# Nanobody design against a Microbacteriaceae HNH domain-containing protein

The target was an HNH domain-containing protein from Microbacteriaceae.

Target sequence: MAGRDKSTKARQFRADMKAIWQAINQACGICGQATIDWDAPPNQPDSFELDHIHPLVRRPDLEFEPSNVRPSHHRCNRSRGAGRPMAVVGETSEAW

Starting nanobody, numbered sequentially along the chain: QVQLVESGGGVVQAGGSLRLSCAASGSLSSDDIVAWYRQAPGNVRRLVAAINNSDGSTNYEDSVRGRFTISRDNAENTVSLQMNSLKPEDTAIYYCNVYDIRDGIITLAHSWGQGTQVTVSS

Here is the predicted structure of the unmutated complex.
């Protein structure tokens, strides 16, 4: 039950924040482009994701703080967390 | 400490009108966003309308579009919600909130006020 209650609170917080960001067409906080598709189903490249500035694993006390969240594209959120191979950072010229 | 005060609620018959006001105890920025939410008994709080004070742009929930109008009163430093053609489904506690958003990050947000009750009888 506690997990379901937290899930309900998390859904409400996400919805409250999404509504205000959508109302002003806020730009993605990662790439800076105002191209979030607010109506897209989840997990599409341009779909909305709520991004915690201080990650939950480090600051669970900030989970529902409006100043600790920003909107992002799904693709930008995913690439932020994936990490980059060192070869990609140093070797793009070889991939011609 | 900034407080938000909602006012203008009351009891009205279906088809009637009410005008709500939102005031902060301190100054409101010309760059803030003001939003009205509502919460019906047993339900979660939902956005109703928002106005971006910087460019005057507005957004509305579909169920109130064409009936509700959010507007800014620069003379009184307040934001109002004109509610026309009220329906019993509009019965709720109405809350406002004010946001300063910079680069997608809320730099200032106010605590929720006590709200103002709107009751629409059939």
């Amino acid at each position: 039950m506690a997990g379901r209650d937290k899930s309900t609170k998390a859904r409400q917080f996400r919805a409250d924040m999404k509504a205000i960001w959508q109302a002003i067409n806020q730009a993605c906080g990662i790439c800076g482009q105002a191209t979030i598709d607010w109506d897209a189903p989840p997990n599409q490249p341009d779909s909305f994701e709520l991004d915690h500035i201080h990650p939950l694993v480090r600051r669970p006390d900030l989970e529902f703080e409006p100043s600790n969240v920003r909107p992002s594209h799904h693709r930008c959120n995913r690439s932020r967390g994936a990490g980059r191979p060192m070869a990609v950072v140093g070797e793009t010229s070889e991939a011609w | 400490q900034v407080q938000l005060v909602e006012s203008g609620g009351g009891v009205v018959q279906a088809g009637g009108s009410l005008r709500l006001s939102c005031a902060a105890s301190g100054s409101l920025s010309s760059d803030d966003i003001v939003a009205w939410y509502r919460q019906a008994p047993g339900n979660v709080r939902r956005l109703v309308a928002a106005i971006n004070n910087s460019d005057g742009s507005t957004n509305y929930e579909d169920s109130v579009r064409g009936r509700f109008t959010i507007s800014r009163d620069n003379a009184e430093n307040t934001v109002s919600l004109q509610m026309n053609s009220l329906k019993p489904e509009d019965t709720a506690i109405y809350y406002c909130n004010v946001y300063d958003i910079r680069d997608g990050i809320i730099t200032l947000a106010h605590s929720w006020g006590q709200g103002t009750q709107v009751t629409v009888s059939s």

All structures and effects on binding described here were predicted by computer, not measured.

## The binder's CDR loops

The first step made two swaps in the binder's CDR3, Gly104Asn + Ile106Arg. Gly104 had only grazed target Trp21, Gln26, Arg70 and Pro71, while Ile106 lay against target Met17 and Pro66. The pair was expected to hurt binding badly and was dropped. No reliable binding pose emerged. A charge on a nonpolar patch could be responsible, as could the loss of glycine's backbone freedom.

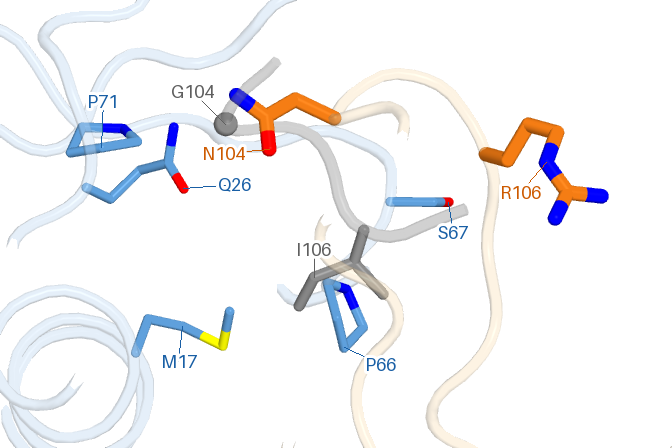
Gly104Asn + Ile106Arg laid onto the earlier pose near target Met17, Gln26 and Pro66, with old side chains gray, new ones orange and target residues blue. These views use one predicted model apiece and draw its polar contacts as dashes; the description keeps to bonds found in a majority of the models.

Asn52Met replaced a CDR2 residue that had no consistent contact with the target. This swap was expected to hurt, so Asn52 stayed. The variant could not be placed on the target with confidence, perhaps because the position had little room for a longer side chain.

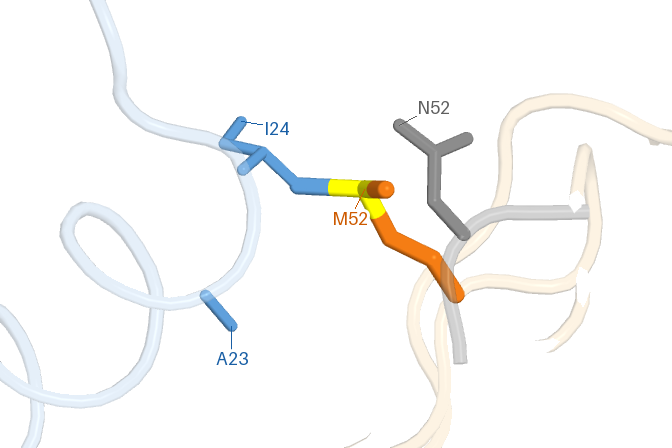
Asn52Met beside target Ala23 and Ile24.

In CDR1, Ala35Asn enlarged a side chain that just reached target Ile20. It was expected to help, and the variant became the best design so far. Asn35 packed against Ile20, probably filling space that alanine had left open.

The framework contacts also rearranged. Binder Arg46 settled against target Gln12, and binder Leu47 both packed against target Asp16 and hydrogen-bonded to it through its own backbone. Binder Tyr37 lost its hydrogen bond to the Asp16 backbone, while binder Arg45 gave up a backbone hydrogen bond to Gln12 and a salt bridge with Asp16.

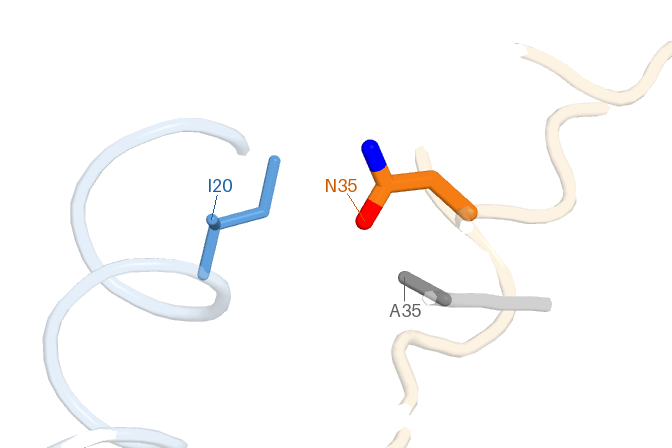
Ala35Asn next to target Ile20.

## The surroundings of target Ile20

Tyr99Met removed a CDR3 aromatic ring that rested on target Ile20 and Pro66. The swap was expected to hurt and was not kept. Methionine reached both residues, so the contacts alone did not explain the loss. A flexible chain may have filled the space less well than tyrosine.

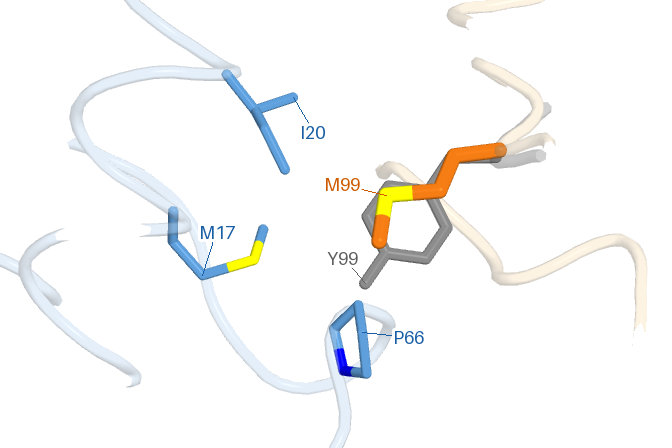
Tyr99Met among target Met17, Ile20 and Pro66.

Tyr99Phe took only the hydroxyl from the same residue, with its contacts to target Ile20 and Pro66. The change was expected to hurt a great deal, and tyrosine remained. Phe99 held on to Ile20 but lost Pro66, and the pose shifted. Binder Ile33 and Asn35 came off Ile20, and binder Arg46 left target Gln12. New framework contacts with target Gln12, Ala15 and Ala19 did not compensate. The hydroxyl's reach or polarity apparently mattered, although no hydrogen bond from it was identified.

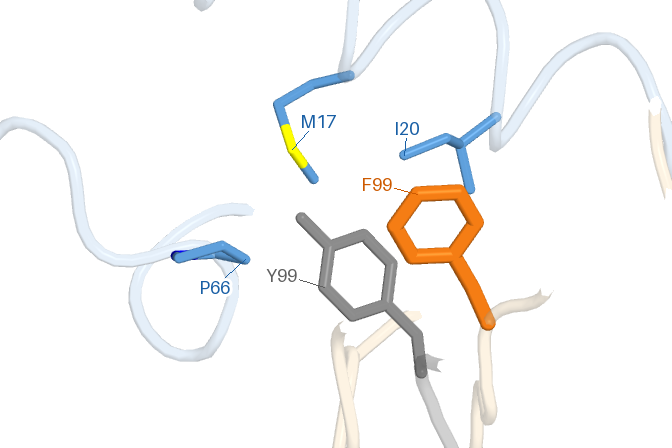
Tyr99Phe with target Met17, Ile20 and Pro66.

The next step combined Ile101Leu + Ala109Leu in CDR3. Ile101 had brushed target Ile24 and Gln26, and Ala109 had no regular partner on the target. Together they were expected to hurt severely and were discarded. The prediction gave no dependable pose. Extra bulk at 109 might have disturbed the loop, but this step could not separate the two swaps.

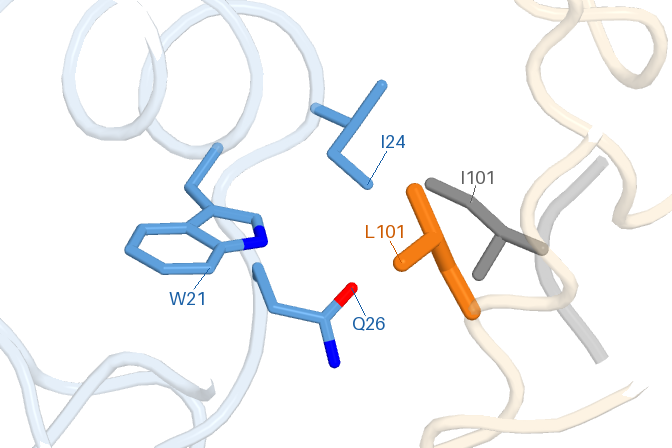
Ile101Leu, one of the two swaps, near target Trp21, Ile24 and Gln26.

Asn52Ser shortened the CDR2 residue, which in the best design so far lay against target Ile24. The swap was expected to help and was carried forward. Serine made only a glancing contact with Ile24, so added packing at this position was not the reason. Taken with the methionine result, this suggested that a small side chain let the neighboring surfaces settle more comfortably.

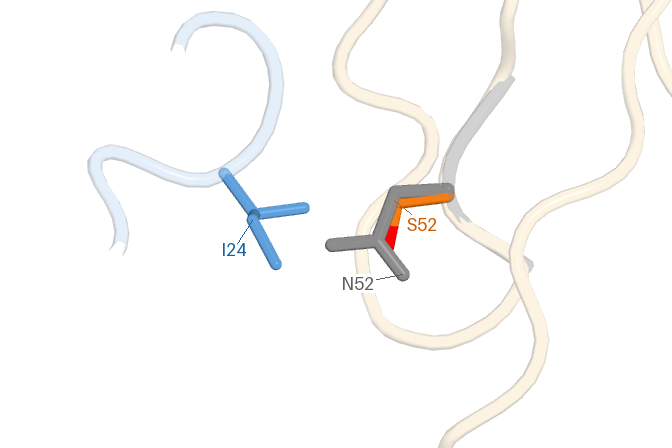
Asn52Ser beside target Ile24.

Tyr99Lys put a positive charge where the ring had met target Ile20 and Pro66. It was expected to hurt heavily, and the design kept Tyr99. No credible pose was found. Lysine lacks tyrosine's flat face, and burying its charge among nonpolar residues would probably be costly.

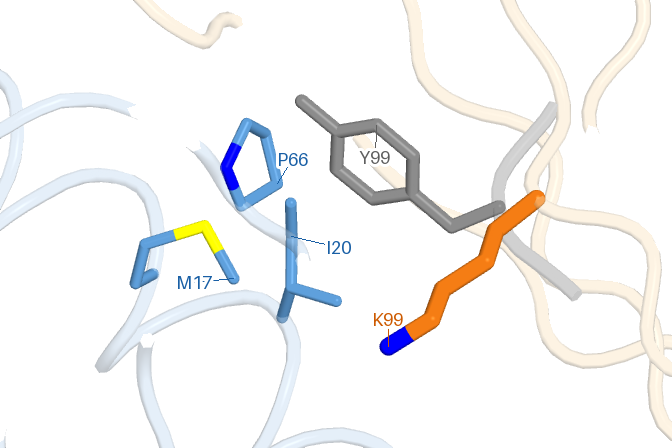
Tyr99Lys laid onto the earlier pose, with target Met17, Ile20 and Pro66.

Asn35Ala + Asp103Gly trimmed two binder side chains: Asn35, which packed against target Ile20, and CDR3's Asp103, which skimmed target Gln26. This combination was expected to hurt greatly and was set aside. Ala35 hardly reached Ile20, Gly103 made no lasting contact, and the binder moved on the target.

Binder Leu47 lost its packing on target Asp16 and Ile20, and binder Asn59 lost a hydrogen bond to the backbone of target Ala19. Binder Arg45 regained its backbone bond to target Gln12, and binder Ile106 met target Trp21. Undoing the earlier gain at 35 probably contributed, and glycine may also have loosened the loop.

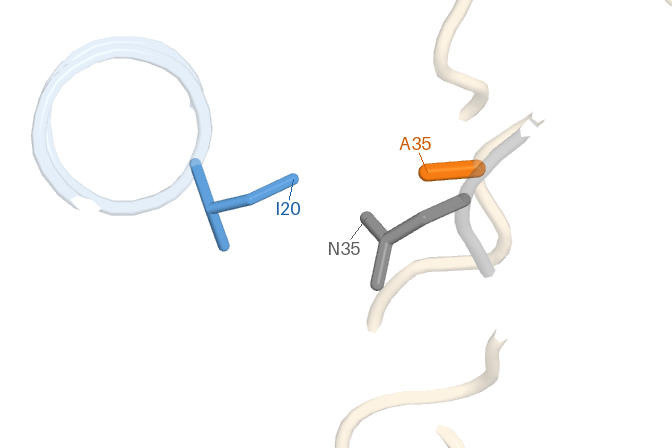
Asn35Ala, one swap of the pair, next to target Ile20.

With Tyr99Ile, a branched aliphatic residue replaced the ring on target Ile20 and Pro66. The swap was expected to hurt by a wide margin and was rejected. It yielded no trustworthy pose. Since methionine, phenylalanine and isoleucine had all fallen short, hydrophobicity alone seemed insufficient here. Tyrosine's particular length, shape and polar tip were the likelier requirement.

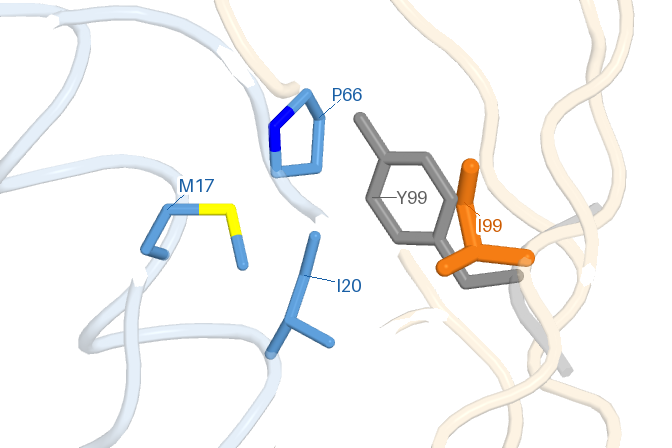
Tyr99Ile laid onto the earlier pose among target Met17, Ile20 and Pro66.

## CDR3 near target Ile53 and Pro66

Ser54Arg + Ile105Leu changed a CDR2 serine with no stable target contact and a CDR3 isoleucine that leaned on target Ile53. The pair was expected to help, and both swaps entered the best design so far. Arg54 found no steady partner, and Leu105 touched Ile53 only lightly, so the contacts offered no explanation. A change in loop shape or overall charge was possible, but neither swap could be credited separately.

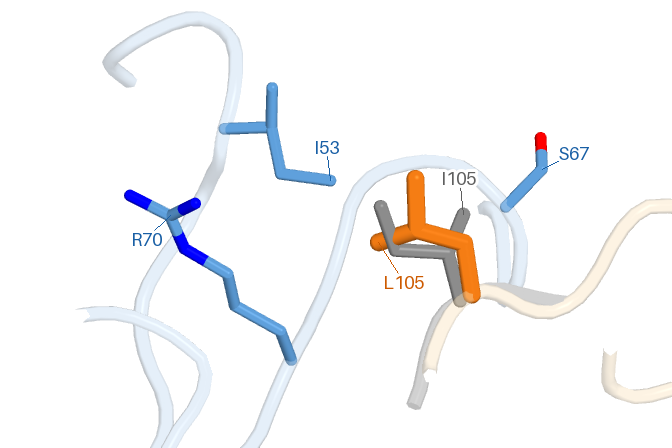
Ile105Leu, one of the two swaps, near target Ile53, Ser67 and Arg70.

In Asn35Ala + Ile106Leu, the outgoing binder residues had packed against target Ile20 and Pro66, respectively. The two swaps were expected to hurt, and neither was adopted. Ala35 had no consistent target contact. Leu106 traded Pro66 for target Met17, Ile20 and Trp21, and formed a hydrogen bond between its backbone and that of target Ser67. Binder Leu105 closed in on target Ile53, but binder Tyr99 lost a contact with Met17. Either swap could have contributed to the loss.

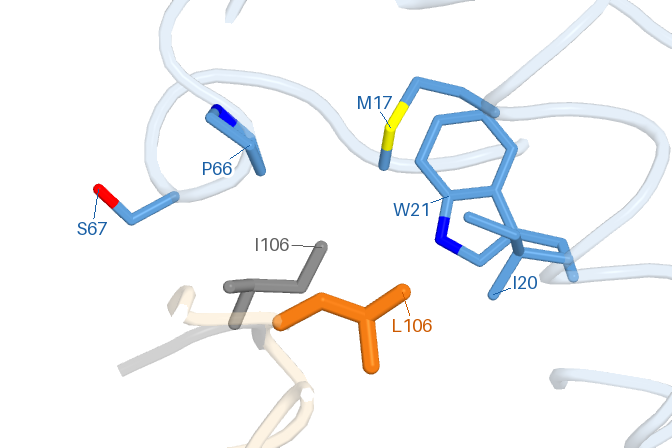
Ile106Leu, from the variant that also carried Asn35Ala, with target Met17, Ile20, Trp21, Pro66 and Ser67.

Ile106Leu was then made alone, again replacing the isoleucine on target Pro66. By itself it was still expected to hurt, so Ile106 stayed. Leucine lay against target Met17 and Trp21 and made the same backbone bond to target Ser67. As before, binder Leu105 gained packing on target Ile53 while binder Tyr99 lost Met17. Leucine may have competed with the tyrosine for that surface, and its new contacts apparently did not repay the loss of the original fit.

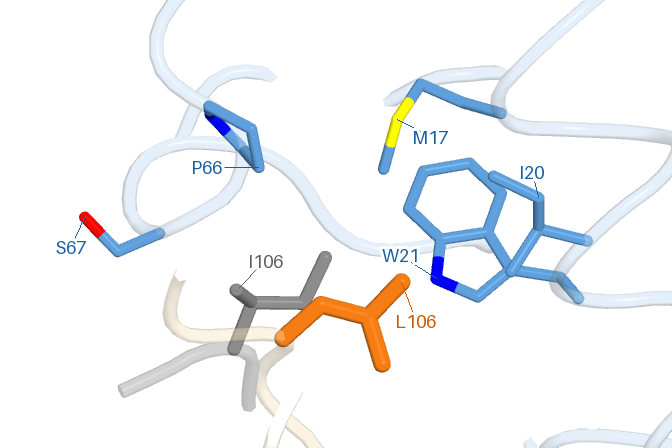
Ile106Leu alone among target Met17, Ile20, Trp21, Pro66 and Ser67.

## Target Ile20, Ile24 and the interface rim

Ser52Asn restored the original CDR2 residue in place of a serine that only just met target Ile24. The reversal was expected to hurt, and serine was retained. Asn52 packed against Ile24 once more. This supported the inference that a larger side chain crowded the spot, perhaps with an added cost for pressing a polar amide onto a nonpolar surface.

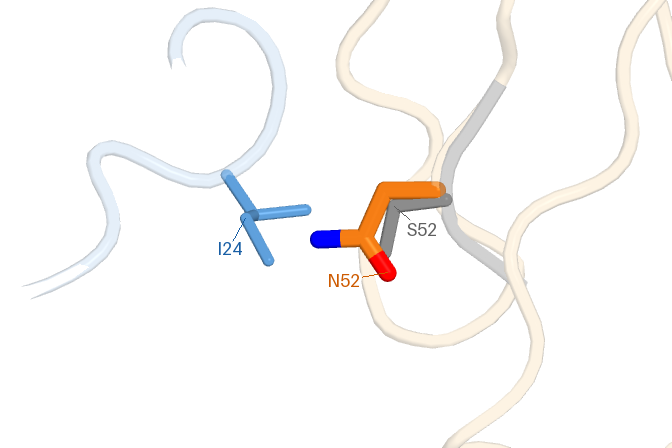
Ser52Asn beside target Ile24.

Asn53Ile + Ile101Leu altered the binder's Asn53, a CDR2 residue without a steady target contact, and its Ile101, which grazed target Ile24 and Gln26. The pair was expected to make little difference and was not carried forward. The new isoleucine likewise found no partner, Leu101 kept the same faint contacts, and binder Ala50 picked up packing on target Ile20. Leucine at 101 was tolerated here, which cast suspicion on Ala109Leu in the earlier pairing, although the background had since changed.

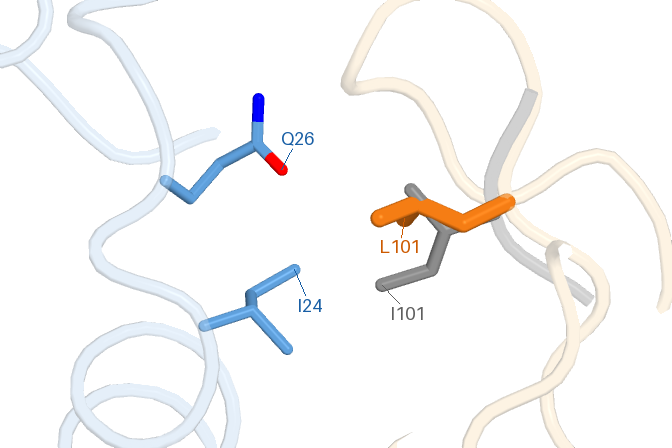
Ile101Leu, from the variant that also carried Asn53Ile, near target Ile24 and Gln26.

Asn35Phe introduced an aromatic ring where the CDR1 asparagine sat against target Ile20. It was expected to hurt sharply, leaving Asn35 in place. No convincing pose was obtained. The space seemed to suit a medium-sized residue, with alanine too short to fill it and phenylalanine probably too large to fit.

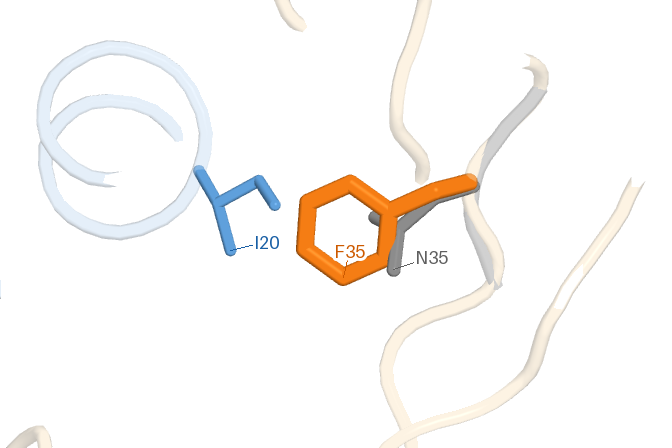
Asn35Phe laid onto the earlier pose next to target Ile20.

Asp100Glu lengthened an acidic CDR3 side chain that had no persistent contact with the target. The swap was expected neither to help nor to hurt, and Asp100 stayed. Glutamate also remained unengaged, though binder Leu105 gained a contact with target Arg70. Keeping the same charge away from the interface probably changed little that mattered.

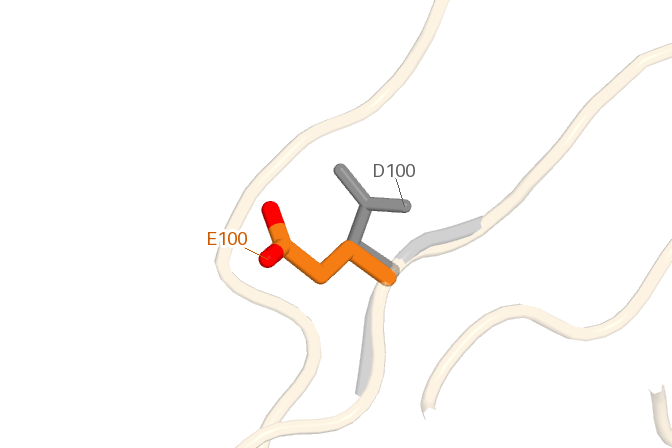
Asp100Glu, with no target residue close enough to be drawn.

Ile33Val removed one carbon from a CDR1 residue resting on target Ile20. Binding was expected to stay about the same, so the best design so far kept isoleucine. Val33 touched both target Ile20 and Ile24, while binder Ala50 gained Ile20 and binder Ile101 packed more closely on Ile24. These adjustments may have made up for the smaller side chain.

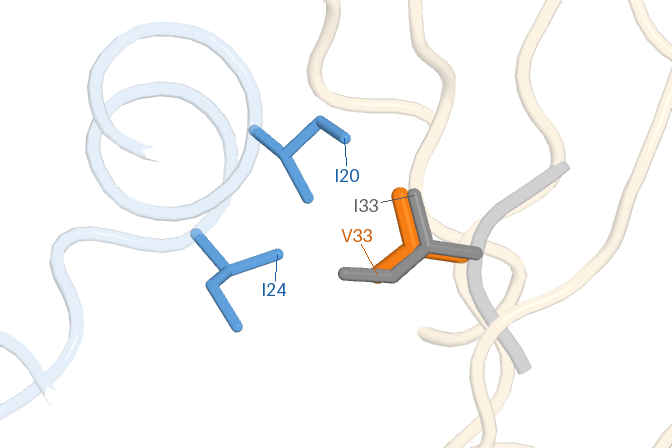
Ile33Val with target Ile20 and Ile24.

Leu105Lys placed a charge at a CDR3 position where leucine had lightly touched target Ile53. No appreciable change was expected, and the swap was left out. Lysine packed against Ile53, plausibly using its hydrocarbon stem while its charged tip stayed in water.

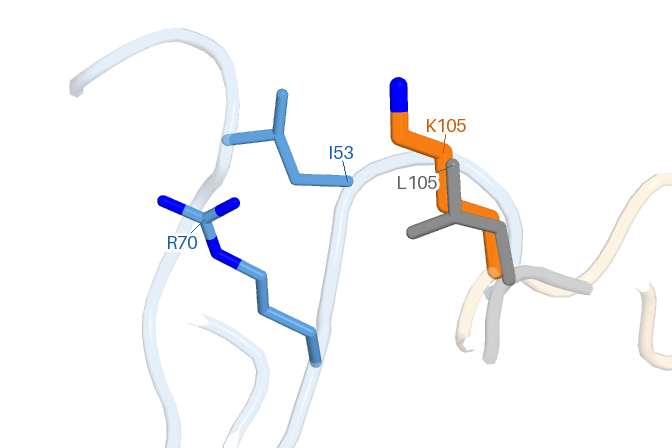
Leu105Lys near target Ile53 and Arg70.

## The interface as a whole

The best design overall carried Ala35Asn + Asn52Ser + Ser54Arg + Ile105Leu. It was expected to bind far better than the starting nanobody, and its interface was predicted with confidence.

Final sequence: QVQLVESGGGVVQAGGSLRLSCAASGSLSSDDIVNWYRQAPGNVRRLVAAISNRDGSTNYEDSVRGRFTISRDNAENTVSLQMNSLKPEDTAIYYCNVYDIRDGLITLAHSWGQGTQVTVSS

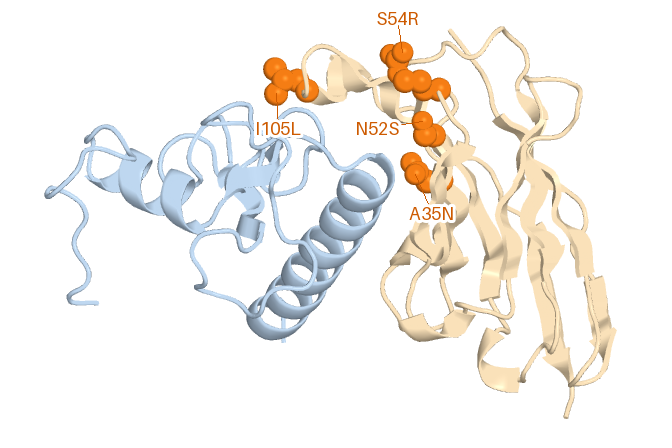
The whole final complex, with the target pale blue, the binder pale orange and the side chains that differ from the start shown as orange spheres.

The predictions favored a binder that closely surrounded the target's helical Ile20, using Ile33, Asn35, Leu47 and Tyr99. Binder Tyr99 also reached target Met17 and Pro66, and binder Ile106 added a second contact with Pro66. Along the same helix, framework Val44 and Arg46 covered target Gln12, and Tyr37 and Leu47 covered target Asp16, with a hydrogen bond from the Leu47 backbone. CDR2's Asn59 bonded to the backbone of target Ala19 and packed against target Ala23.

The favored binder side chains were tyrosine at 99, isoleucine at 106, a medium-sized asparagine at 35, a small serine at 52 and a branched nonpolar residue at 33. Arg54 and Leu105 were supported only as a pair. Positions 100 and 105 showed some latitude, as did 53 and 101 when changed together.

The predictions argued against replacing Tyr99, even with phenylalanine, against alanine or a bulky ring at 35, and against larger residues at 52 or leucine at 106. Gly104Asn, Ile106Arg, Asp103Gly and Ala109Leu appeared only in strongly unfavorable pairs and remained suspect. Additional contacts did not reliably improve predicted binding, and the favored designs were those that preserved the fit around target Ile20 and Pro66.